# Designing an antibody Fv against a helix-turn-helix protein

Our target is a DNA-binding helix-turn-helix protein from Corynebacterium.

Here is its sequence: MDEQGIIPTLSLQQRMRIAREHLGLTQAKMARQIGISRATYASTEQGVRQPRPEELATLAAVTGISQHWLETGEMEKGEQ

Here is our starting Fv, with VH and VL each numbered sequentially: VH: EVTLKESGPALVKPTQTLTLTCTFSGFSQSVRFVVAGWIRQPPGKALEWLANIFSSDSKYYNPSLKNRLTISKDTSKNQVVLTMTNMDPVDTATYYCARYRYLSFAVWGQGTMVTVSS VL: DIQMTQSPSSLSASVGDRVTITCLASEDVEIFLAWYQQKPGKAPKLLIYAASKLQSGVPSRFSGSGSGTDYTLTISSLQPEDFATYYCQQNESPLSTFGGGTKVEIK

Co-folded model of the target and the binder:
């Protein structure tokens, strides 16, 4: 089966969800680690609210996920 | 290869205010985006968490000490700062700063010994 | 406050022994559990994060397990350089708490 497929581009919200679920964290637990309300985090993951840069940095730090990848969807040069 | 270094006085008199700084090196980002904390250890005793500061500038303090502690960031100097008021001989300890990653304190400074005595 | 009870407070073992250290949380801390090693005169070093994940550069003889309130650090074959004090830490609440420590001495 040598059929070429499309590699879909992940949205920011999809990358946030992947990062959170990488450690099995609920939205409530992630919101607490970031220092925002669960409702605010949920609306951010739904795309209703845009995350602040500081919130993305905290999510990356908490999960150990690359901040560059979280922000852009791209692997940084020299990263794994 | 981020490194952290604590700075502050080695000797403080009782009732004085202690100010400690944690300087980040080998780190190209602003300390604004850092999640960090402070931990102390009295000689021969267990680690005791003091405070955390998040990238969102949310701050959390050990409840038994919260009226004495202030944590802040000085982005112009790439530092995280801890202030502890009304020092007492029982506060004699090694004070560490640490960078929070992976739900943990992943990188620690070497620590600075603070002695509180007359 | 979530309290962490670590046991034993100290132990002696021989090189090659399997060593087990336990940490009991007063509440469910899920994956918000870390283990640190501290050698005399040195800062603590992260060994295990998220209850069971091995930090980069830590030997594979170290492992973490457990869930809920009961957590275990295991050293599968104790080495001379493993003489140290070990601490668990919870971060489930925004308020962090360390265990009382376990001093491991080599016979």
């Amino acid at each position: 089966m040598d059929e070429q497929g499309i590699i879909p581009t992940l949205s920011l919200q999809q990358r946030m969800r992947i990062a959170r679920e990488h450690l099995g964290l609920t939205q409530a637990k992630m919101a607490r680690q970031i220092g925002i309300s669960r409702a605010t985090y949920a609306s951010t993951e739904q795309g209703v609210r845009q995350p602040r840069p500081e919130e993305l940095a905290t999510l990356a730090a908490v999960t150990g996920i690359s901040q560059h990848w979280l922000e852009t969807g791209e692997m940084e040069k020299g990263e794994q | 290869e981020v490194t952290l270094k604590e700075s502050g006085p080695a000797l403080v008199k009782p009732t004085q205010t202690l100010t400690l700084t944690c300087t980040f090196s080998g780190f190209s980002q602003s300390v604004r985006f850092v999640v960090a904390g402070w931990i102390r250890q009295p000689p021969g005793k267990a680690l005791e968490w003091l405070a955390n500061i998040f990238s969102s500038d949310s701050k959390y303090y050990n409840p038994s000490l919260k009226n004495r502690l202030t944590i802040s960031k000085d982005t112009s100097k790439n530092q995280v700062v801890l202030t502890m008021t009304n020092m007492d001989p029982v506060d004699t300890a090694t004070y560490y700063c640490a960078r929070y990653r992976y739900l943990s304190f992943a990188v620690w400074g070497q620590g600075t010994m603070v002695t509180v005595s007359s | 406050d979530i309290q962490m009870t670590q046991s034993p407070s100290s132990l002696s073992a021989s090189v090659g022994d399997r060593v087990t250290i336990t940490c009991l949380a007063s509440e469910d801390v899920e994956i918000f559990l870390a283990w640190y090693q501290q050698k005399p005169g040195k800062a603590p070093k992260l060994l295990i994060y998220a209850a069971s994940k091995l930090q980069s550069g830590v030997p594979s003889r170290f492992s973490g397990s457990g869930s809920g309130t009961d957590y275990t650090l295991t050293i599968s074959s104790l080495q001379p350089e493993d003489f140290a004090t070990y601490y668990c830490q919870q971060n489930e609440s925004p308020l962090s708490t360390f265990g009382g420590g376990t001093k491991v001495e080599i016979k």

None of these antibodies has been made or tested, so every structure and binding effect is a prediction.

## The VH loops, from target Gln33 to Glu54

In our computational screen, glutamine in place of VH Arg32, with asparagine in place of VH Tyr100, is predicted to weaken binding greatly. We compare each mutant with the incumbent, the best design so far, which for now is the starting Fv. There, the arginine forms a salt bridge with target Glu54, and the tyrosine hydrogen-bonds to target Gln33. The mutant cannot be placed reliably, so we can't see what becomes of either contact.

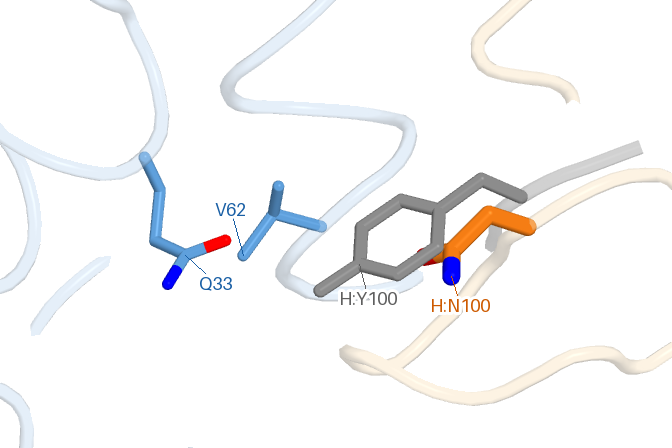
Asparagine (orange) in place of VH Tyr100 (gray), with target Gln33 and Val62 (blue). Each close-up shows one of several predicted models, with close polar atoms joined by dashes; only those that persist from model to model count as bonds in the text.

The mutant with tryptophan in place of VH Ser58 probably binds about as strongly as the incumbent. The serine only grazes target Gly35, whereas tryptophan hydrogen-bonds to its backbone and lies against both it and target Ile36. Meanwhile, VH Ser55 loses its hydrogen bond to target Thr58, which may cancel the gain. We keep the serine.

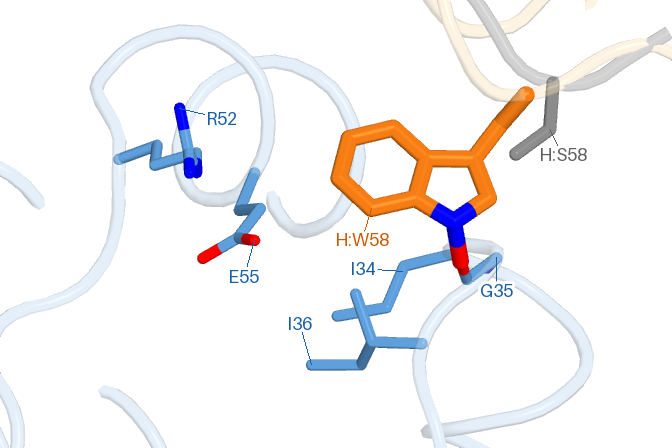
Tryptophan in place of VH Ser58, with target Gly35 and Ile36.

With aspartate in place of VH Ser56, histidine in place of VH Tyr100 and aspartate in place of VL Glu30, predicted binding is worse than the incumbent's. The original residues supply, respectively, a hydrogen bond to the target's Ile34 backbone, another to its Gln33, and a salt bridge with its Lys29. With three mutations and no trustworthy structure, we can't assign blame.

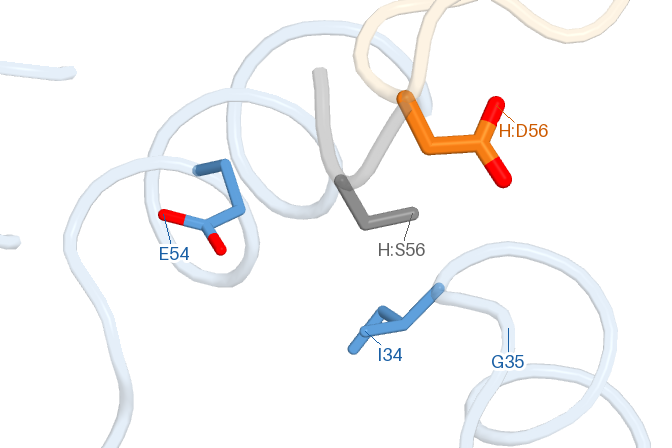
Aspartate in place of VH Ser56, with target Ile34, Gly35 and Glu54.

From what the model says, histidine in place of VH Arg32 likely has little effect on binding. The salt bridge with target Glu54 gives way to a hydrogen bond and packing against the same glutamate. Apparently a full positive charge is optional here, though with nothing gained, the arginine stays.

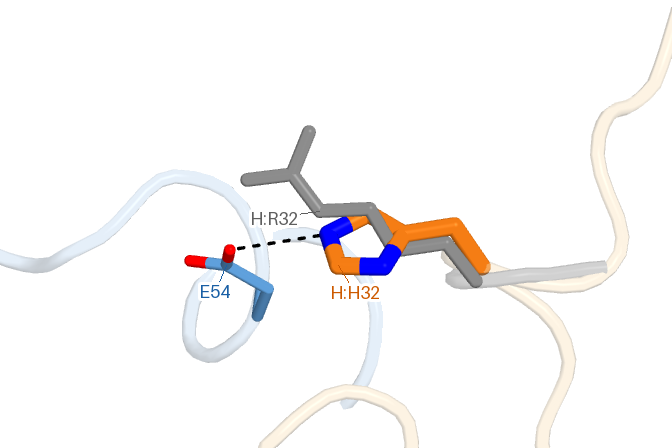
Histidine in place of VH Arg32, with target Glu54.

## The target helix around Thr58 and the patch around Lys29

Let's talk about alanine in place of VH Val35, with methionine in place of VH Leu103. The pair is predicted to hurt binding. Valine rests against target Thr58, while the smaller alanine only brushes target Ala61. Methionine keeps leucine's backbone hydrogen bond with target Val62 but trades target Leu23 for Leu25. Either mutation could spoil the hydrophobic fit, and new contacts from VH Ser55 and Ser56 don't seem to compensate.

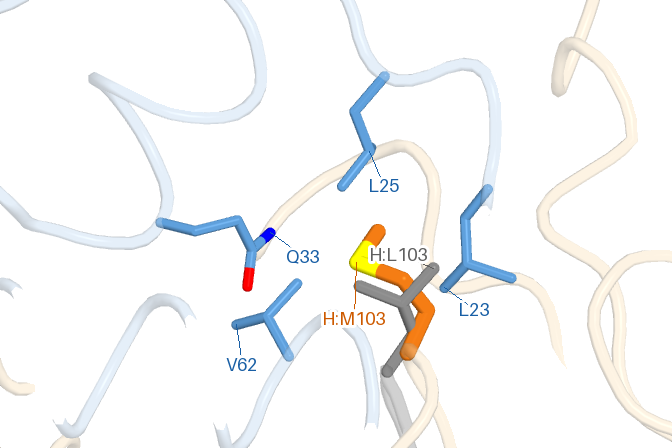
Methionine in place of VH Leu103, with target Leu23, Leu25, Gln33 and Val62.

If alanine in place of VH Val35 comes with isoleucine in place of VL Glu30, affinity will probably fall sharply. No dependable structure emerges, but isoleucine cannot reproduce glutamate's salt bridge with target Lys29, and alanine has less surface to offer target Thr58. Both losses may contribute.

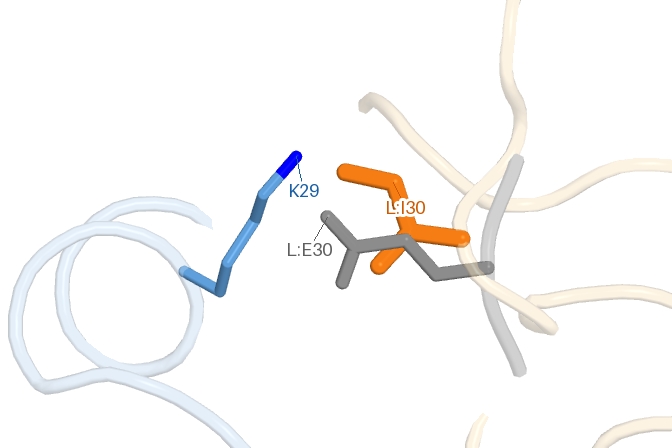
Isoleucine in place of VL Glu30, laid onto the earlier design's pose, with target Lys29.

In our screen, lysine in place of VH Phe33, with glutamine in place of VH Arg101, is predicted to weaken binding. The phenylalanine covers target Pro53, Glu54 and Ala57, of which lysine keeps only the alanine. Glutamine scarcely reaches target Ala61, where the arginine sits. VH Arg32 also loses its salt bridge, so the cost may come from a looser hold along this helix.

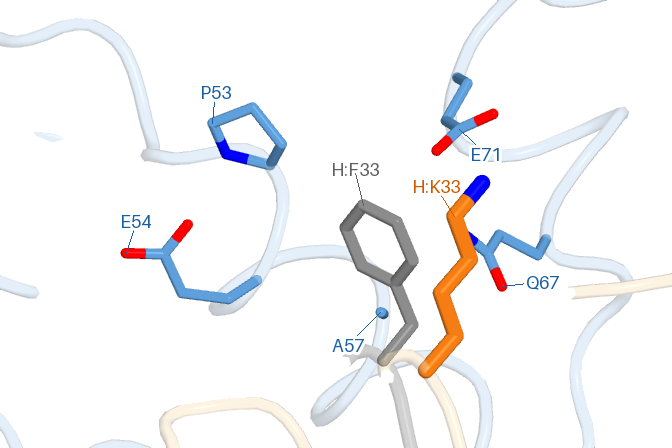
Lysine in place of VH Phe33, with target Pro53, Glu54 and Ala57.

The mutant with lysine in place of VH Arg32 probably binds about as strongly as the incumbent. Lysine keeps the charge, yet hardly meets target Glu54. Again that salt bridge looks dispensable, as ion pairs often are when water competes for both partners. We stay with the starting Fv.

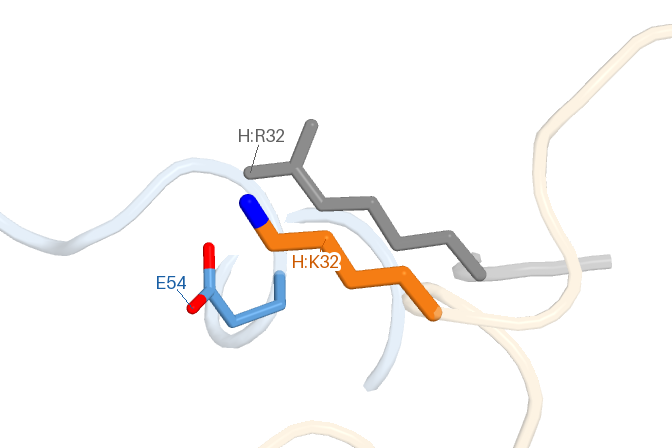
Lysine in place of VH Arg32, with target Glu54.

With tryptophan in place of VH Phe54, glycine in place of VH Ser58 and leucine in place of VH Tyr100, predicted binding is far worse than the incumbent's. The phenylalanine lies against target Gln33 and Thr58, where a larger ring might be crowded. Glycine may loosen the loop near target Gly35, and leucine cannot make tyrosine's hydrogen bond to target Gln33. These remain guesses, since the mutant's position is uncertain.

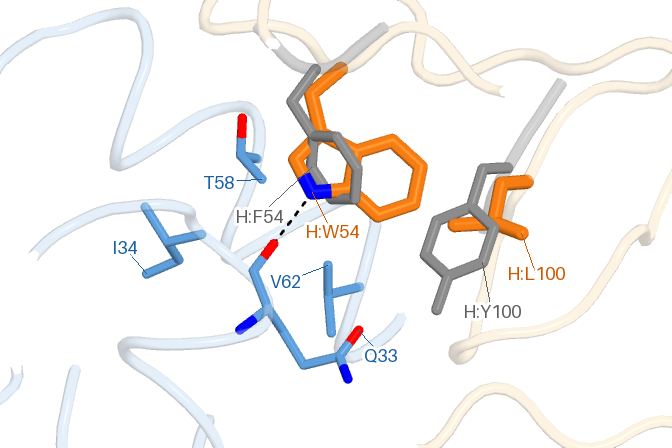
Tryptophan in place of VH Phe54 and leucine in place of VH Tyr100, with target Gln33, Ile34, Thr58 and Val62.

From what the model says, lysine in place of VH Arg32, with tyrosine in place of VL Asn91, likely diminishes binding. Lysine makes no lasting target contact, but it is neutral on its own, so suspicion falls on the tyrosine or the combination. The backbone hydrogen bond from VL position 91 to target Gln33 survives, leaving the decline unexplained by the contacts.

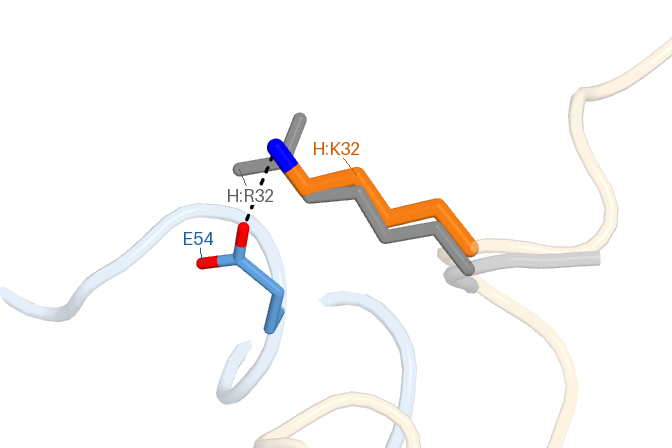
Lysine in place of VH Arg32, with target Glu54.

## CDR-H2 and CDR-H3, from target Glu54 to Gly64

Let's talk about proline in place of VH Ser55. It is predicted to help binding. Serine touches target Glu54 and hydrogen-bonds to target Thr58; proline gives up that bond and nestles against target Glu54, Ala57 and Thr58. Its ring plausibly fits this helical surface and stiffens the loop. Elsewhere, VH Val35 loses its packing with target Thr58, while VH Arg101 gains a hydrogen bond to the target's Gly64 backbone. This mutant becomes the incumbent.

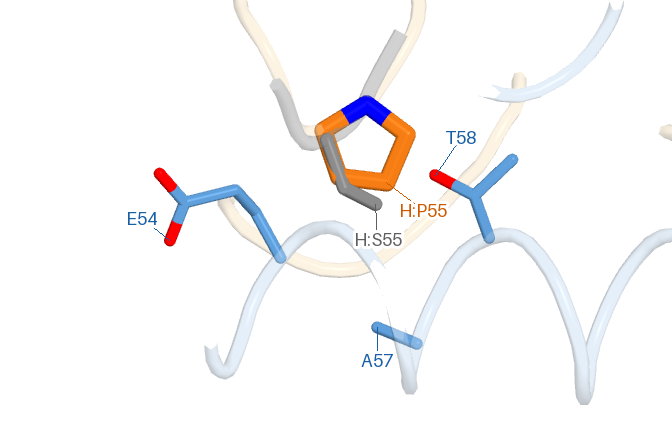
Proline in place of VH Ser55, with target Glu54, Ala57 and Thr58.

With threonine in place of VH Ser56, tyrosine in place of VH Arg101 and aspartate in place of VL Glu30, affinity will probably increase. Where serine makes only glancing contact, threonine leans on target Glu54 and Glu55. Tyrosine keeps arginine's contact with target Ala61 and its hydrogen bond to target Gly64, and also packs against that glycine. Aspartate preserves the salt bridge with target Lys29. Nearby, VH Tyr102 gains a hydrogen bond to target His22 but loses one with target Val62. Fuller packing may explain the gain, though we can't credit any single mutation. All three carry forward.

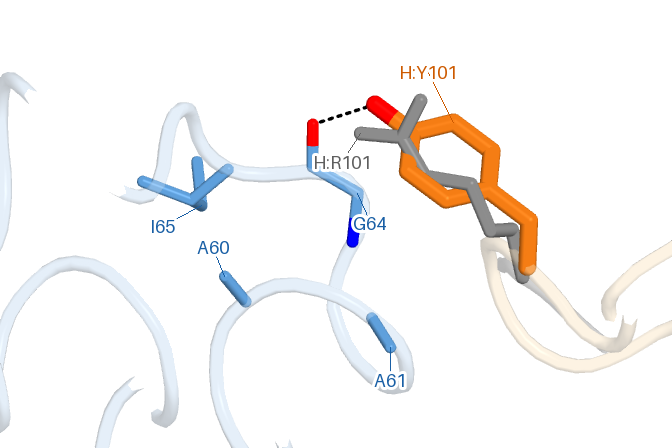
Tyrosine in place of VH Arg101, with target Ala61 and Gly64.

## The surface around target Leu23

In our screen, phenylalanine in place of VH Tyr102, with tyrosine in place of VL Ser93, is predicted to weaken binding. Lacking the hydroxyl, phenylalanine loses the hydrogen bond to target His22. It also leaves target Leu23, though the backbone bond with target Val62 returns. The VL tyrosine lies against target Arg32, which serine only skims. These mixed changes don't tell us which mutation is costly.

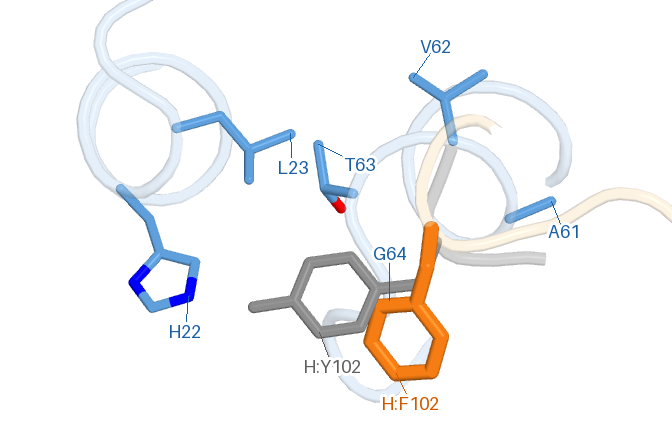
Phenylalanine in place of VH Tyr102, with target His22, Leu23 and Ala61 through Gly64.

The mutant with lysine in place of VH Gln29, valine in place of VH Leu103 and glutamate in place of VL Phe32 probably binds far less strongly. Lysine drops the hydrogen bond to target Gln67. The shorter valine keeps its backbone bond but loses the packing against target Leu23 and Val62. Where phenylalanine covers target Leu25 and Gln33, glutamate still touches the leucine, hydrogen-bonds to the glutamine and adds a salt bridge with target Lys29. VL Ile31, however, lets go of both target leucines. New polar contacts seem a poor substitute for this hydrophobic cover.

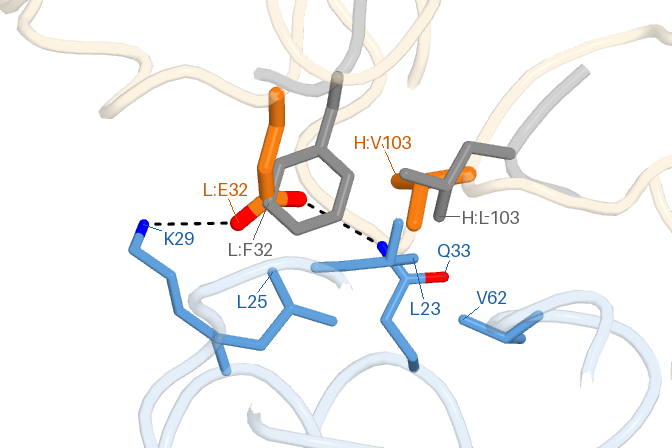
Valine in place of VH Leu103 and glutamate in place of VL Phe32, with target Leu23, Leu25, Lys29, Gln33 and Val62.

With leucine in place of VH Phe54 and arginine in place of VH Tyr102, predicted binding is better than the incumbent's. Leucine keeps the contact with target Thr58 and adds target Ile34, perhaps because a branched side chain fits there more easily than a ring. Arginine retains the backbone bond with target Ala61 and the packing against Gly64, but sheds target His22, Leu23 and Thr63. VL Phe32 regains contact with target Lys29. The contacts only partly explain the gain, and we keep both mutations.

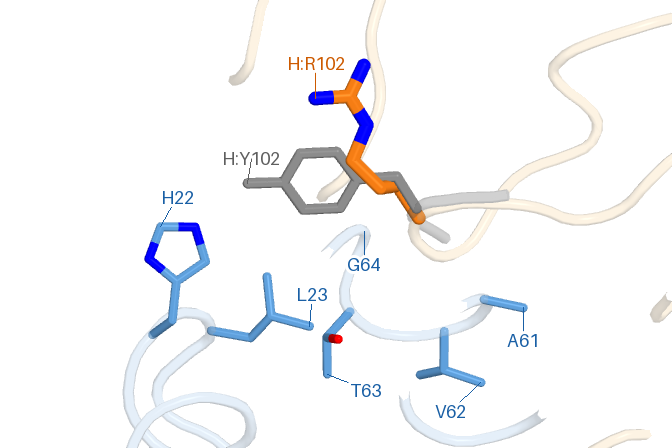
Arginine in place of VH Tyr102, with target His22, Leu23, Ala61 and Gly64.

## CDR-H1 and the contacts around target Gln33

From what the model says, aspartate in place of VH Phe33, with isoleucine in place of VH Val35, likely enhances binding. Aspartate holds on to target Ala57 but leaves Pro53. Valine by now only skirts the helix, whereas isoleucine, one carbon larger, settles against target Ala61. That reach may help, though we can't separate the two mutations. Both join the incumbent, even though VH Arg32 loses its salt bridge and VH Leu103 stops packing against target Val62.

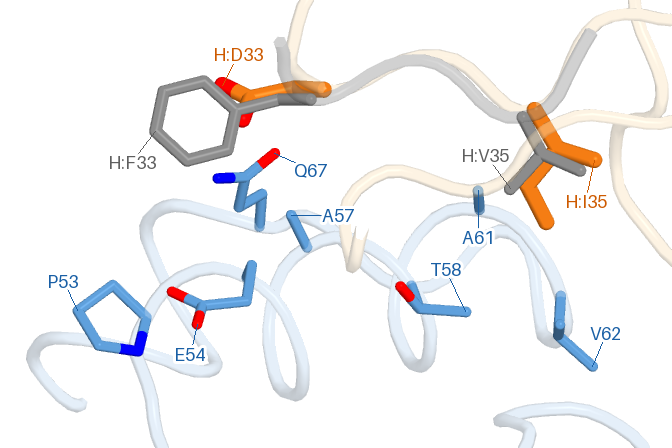
Aspartate in place of VH Phe33 and isoleucine in place of VH Val35, with target Pro53, Ala57, Thr58 and Ala61.

Let's talk about phenylalanine in place of both VH Tyr100 and VL Glu92. The pair isn't predicted to change binding appreciably. The VH ring loses its hydrogen bond to target Gln33, and the VL ring replaces a salt bridge to target Arg32 with packing. Neither polar contact looks essential, although opposing effects could be cancelling. The incumbent stays.

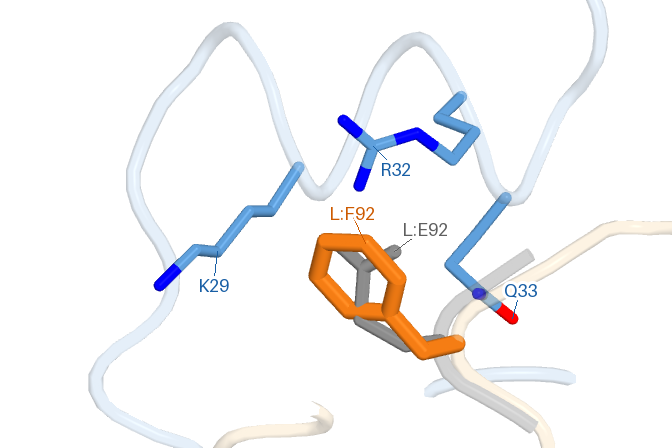
Phenylalanine in place of VL Glu92, with target Lys29, Arg32 and Gln33.

## The whole interface

Our best design overall, predicted to bind far better than the start, is this: VH: EVTLKESGPALVKPTQTLTLTCTFSGFSQSVRDVIAGWIRQPPGKALEWLANILPTDSKYYNPSLKNRLTISKDTSKNQVVLTMTNMDPVDTATYYCARYYRLSFAVWGQGTMVTVSS VL: DIQMTQSPSSLSASVGDRVTITCLASEDVDIFLAWYQQKPGKAPKLLIYAASKLQSGVPSRFSGSGSGTDYTLTISSLQPEDFATYYCQQNESPLSTFGGGTKVEIK

It carries VH Asp33, Ile35, Leu54, Pro55, Thr56, Tyr101 and Arg102, along with VL Asp30.

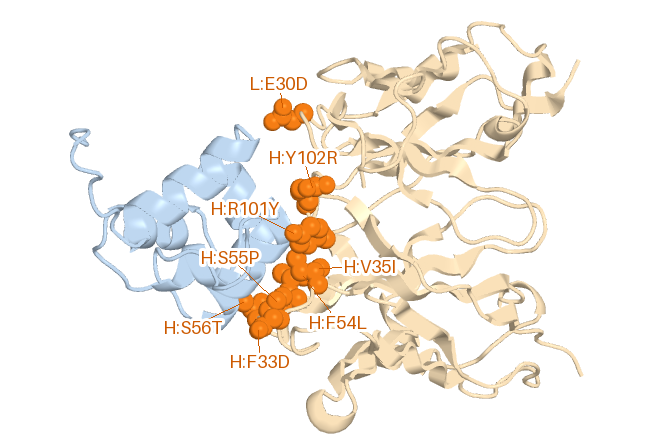
The final complex, with the target pale blue, the binder pale orange and the side chains that differ from the start as orange spheres.

So what does this target want? Along its helix from Glu54 to Ala61, the predictions favor close packing by nonaromatic side chains at VH Ile35, Leu54, Pro55 and Thr56, though only proline's benefit is isolated. At the helix's end, they favor the ring of VH Tyr101 over target Ala61 and Gly64, with backbone hydrogen bonds from VH positions 102 and 103.

They also favor hydrophobic cover for target Leu23 and Leu25, from VH Leu103 and VL Ile31 and Phe32, an acid at VL position 30 facing target Lys29, and tyrosine or perhaps phenylalanine at VH position 100. The salt bridge from VH Arg32 appears optional.

Judging from combined mutations, the predictions discourage shrinking VH positions 35, 100 or 103, charging VL position 32, removing the acid at VL position 30, and adding bulk at VH position 54 or VL position 91.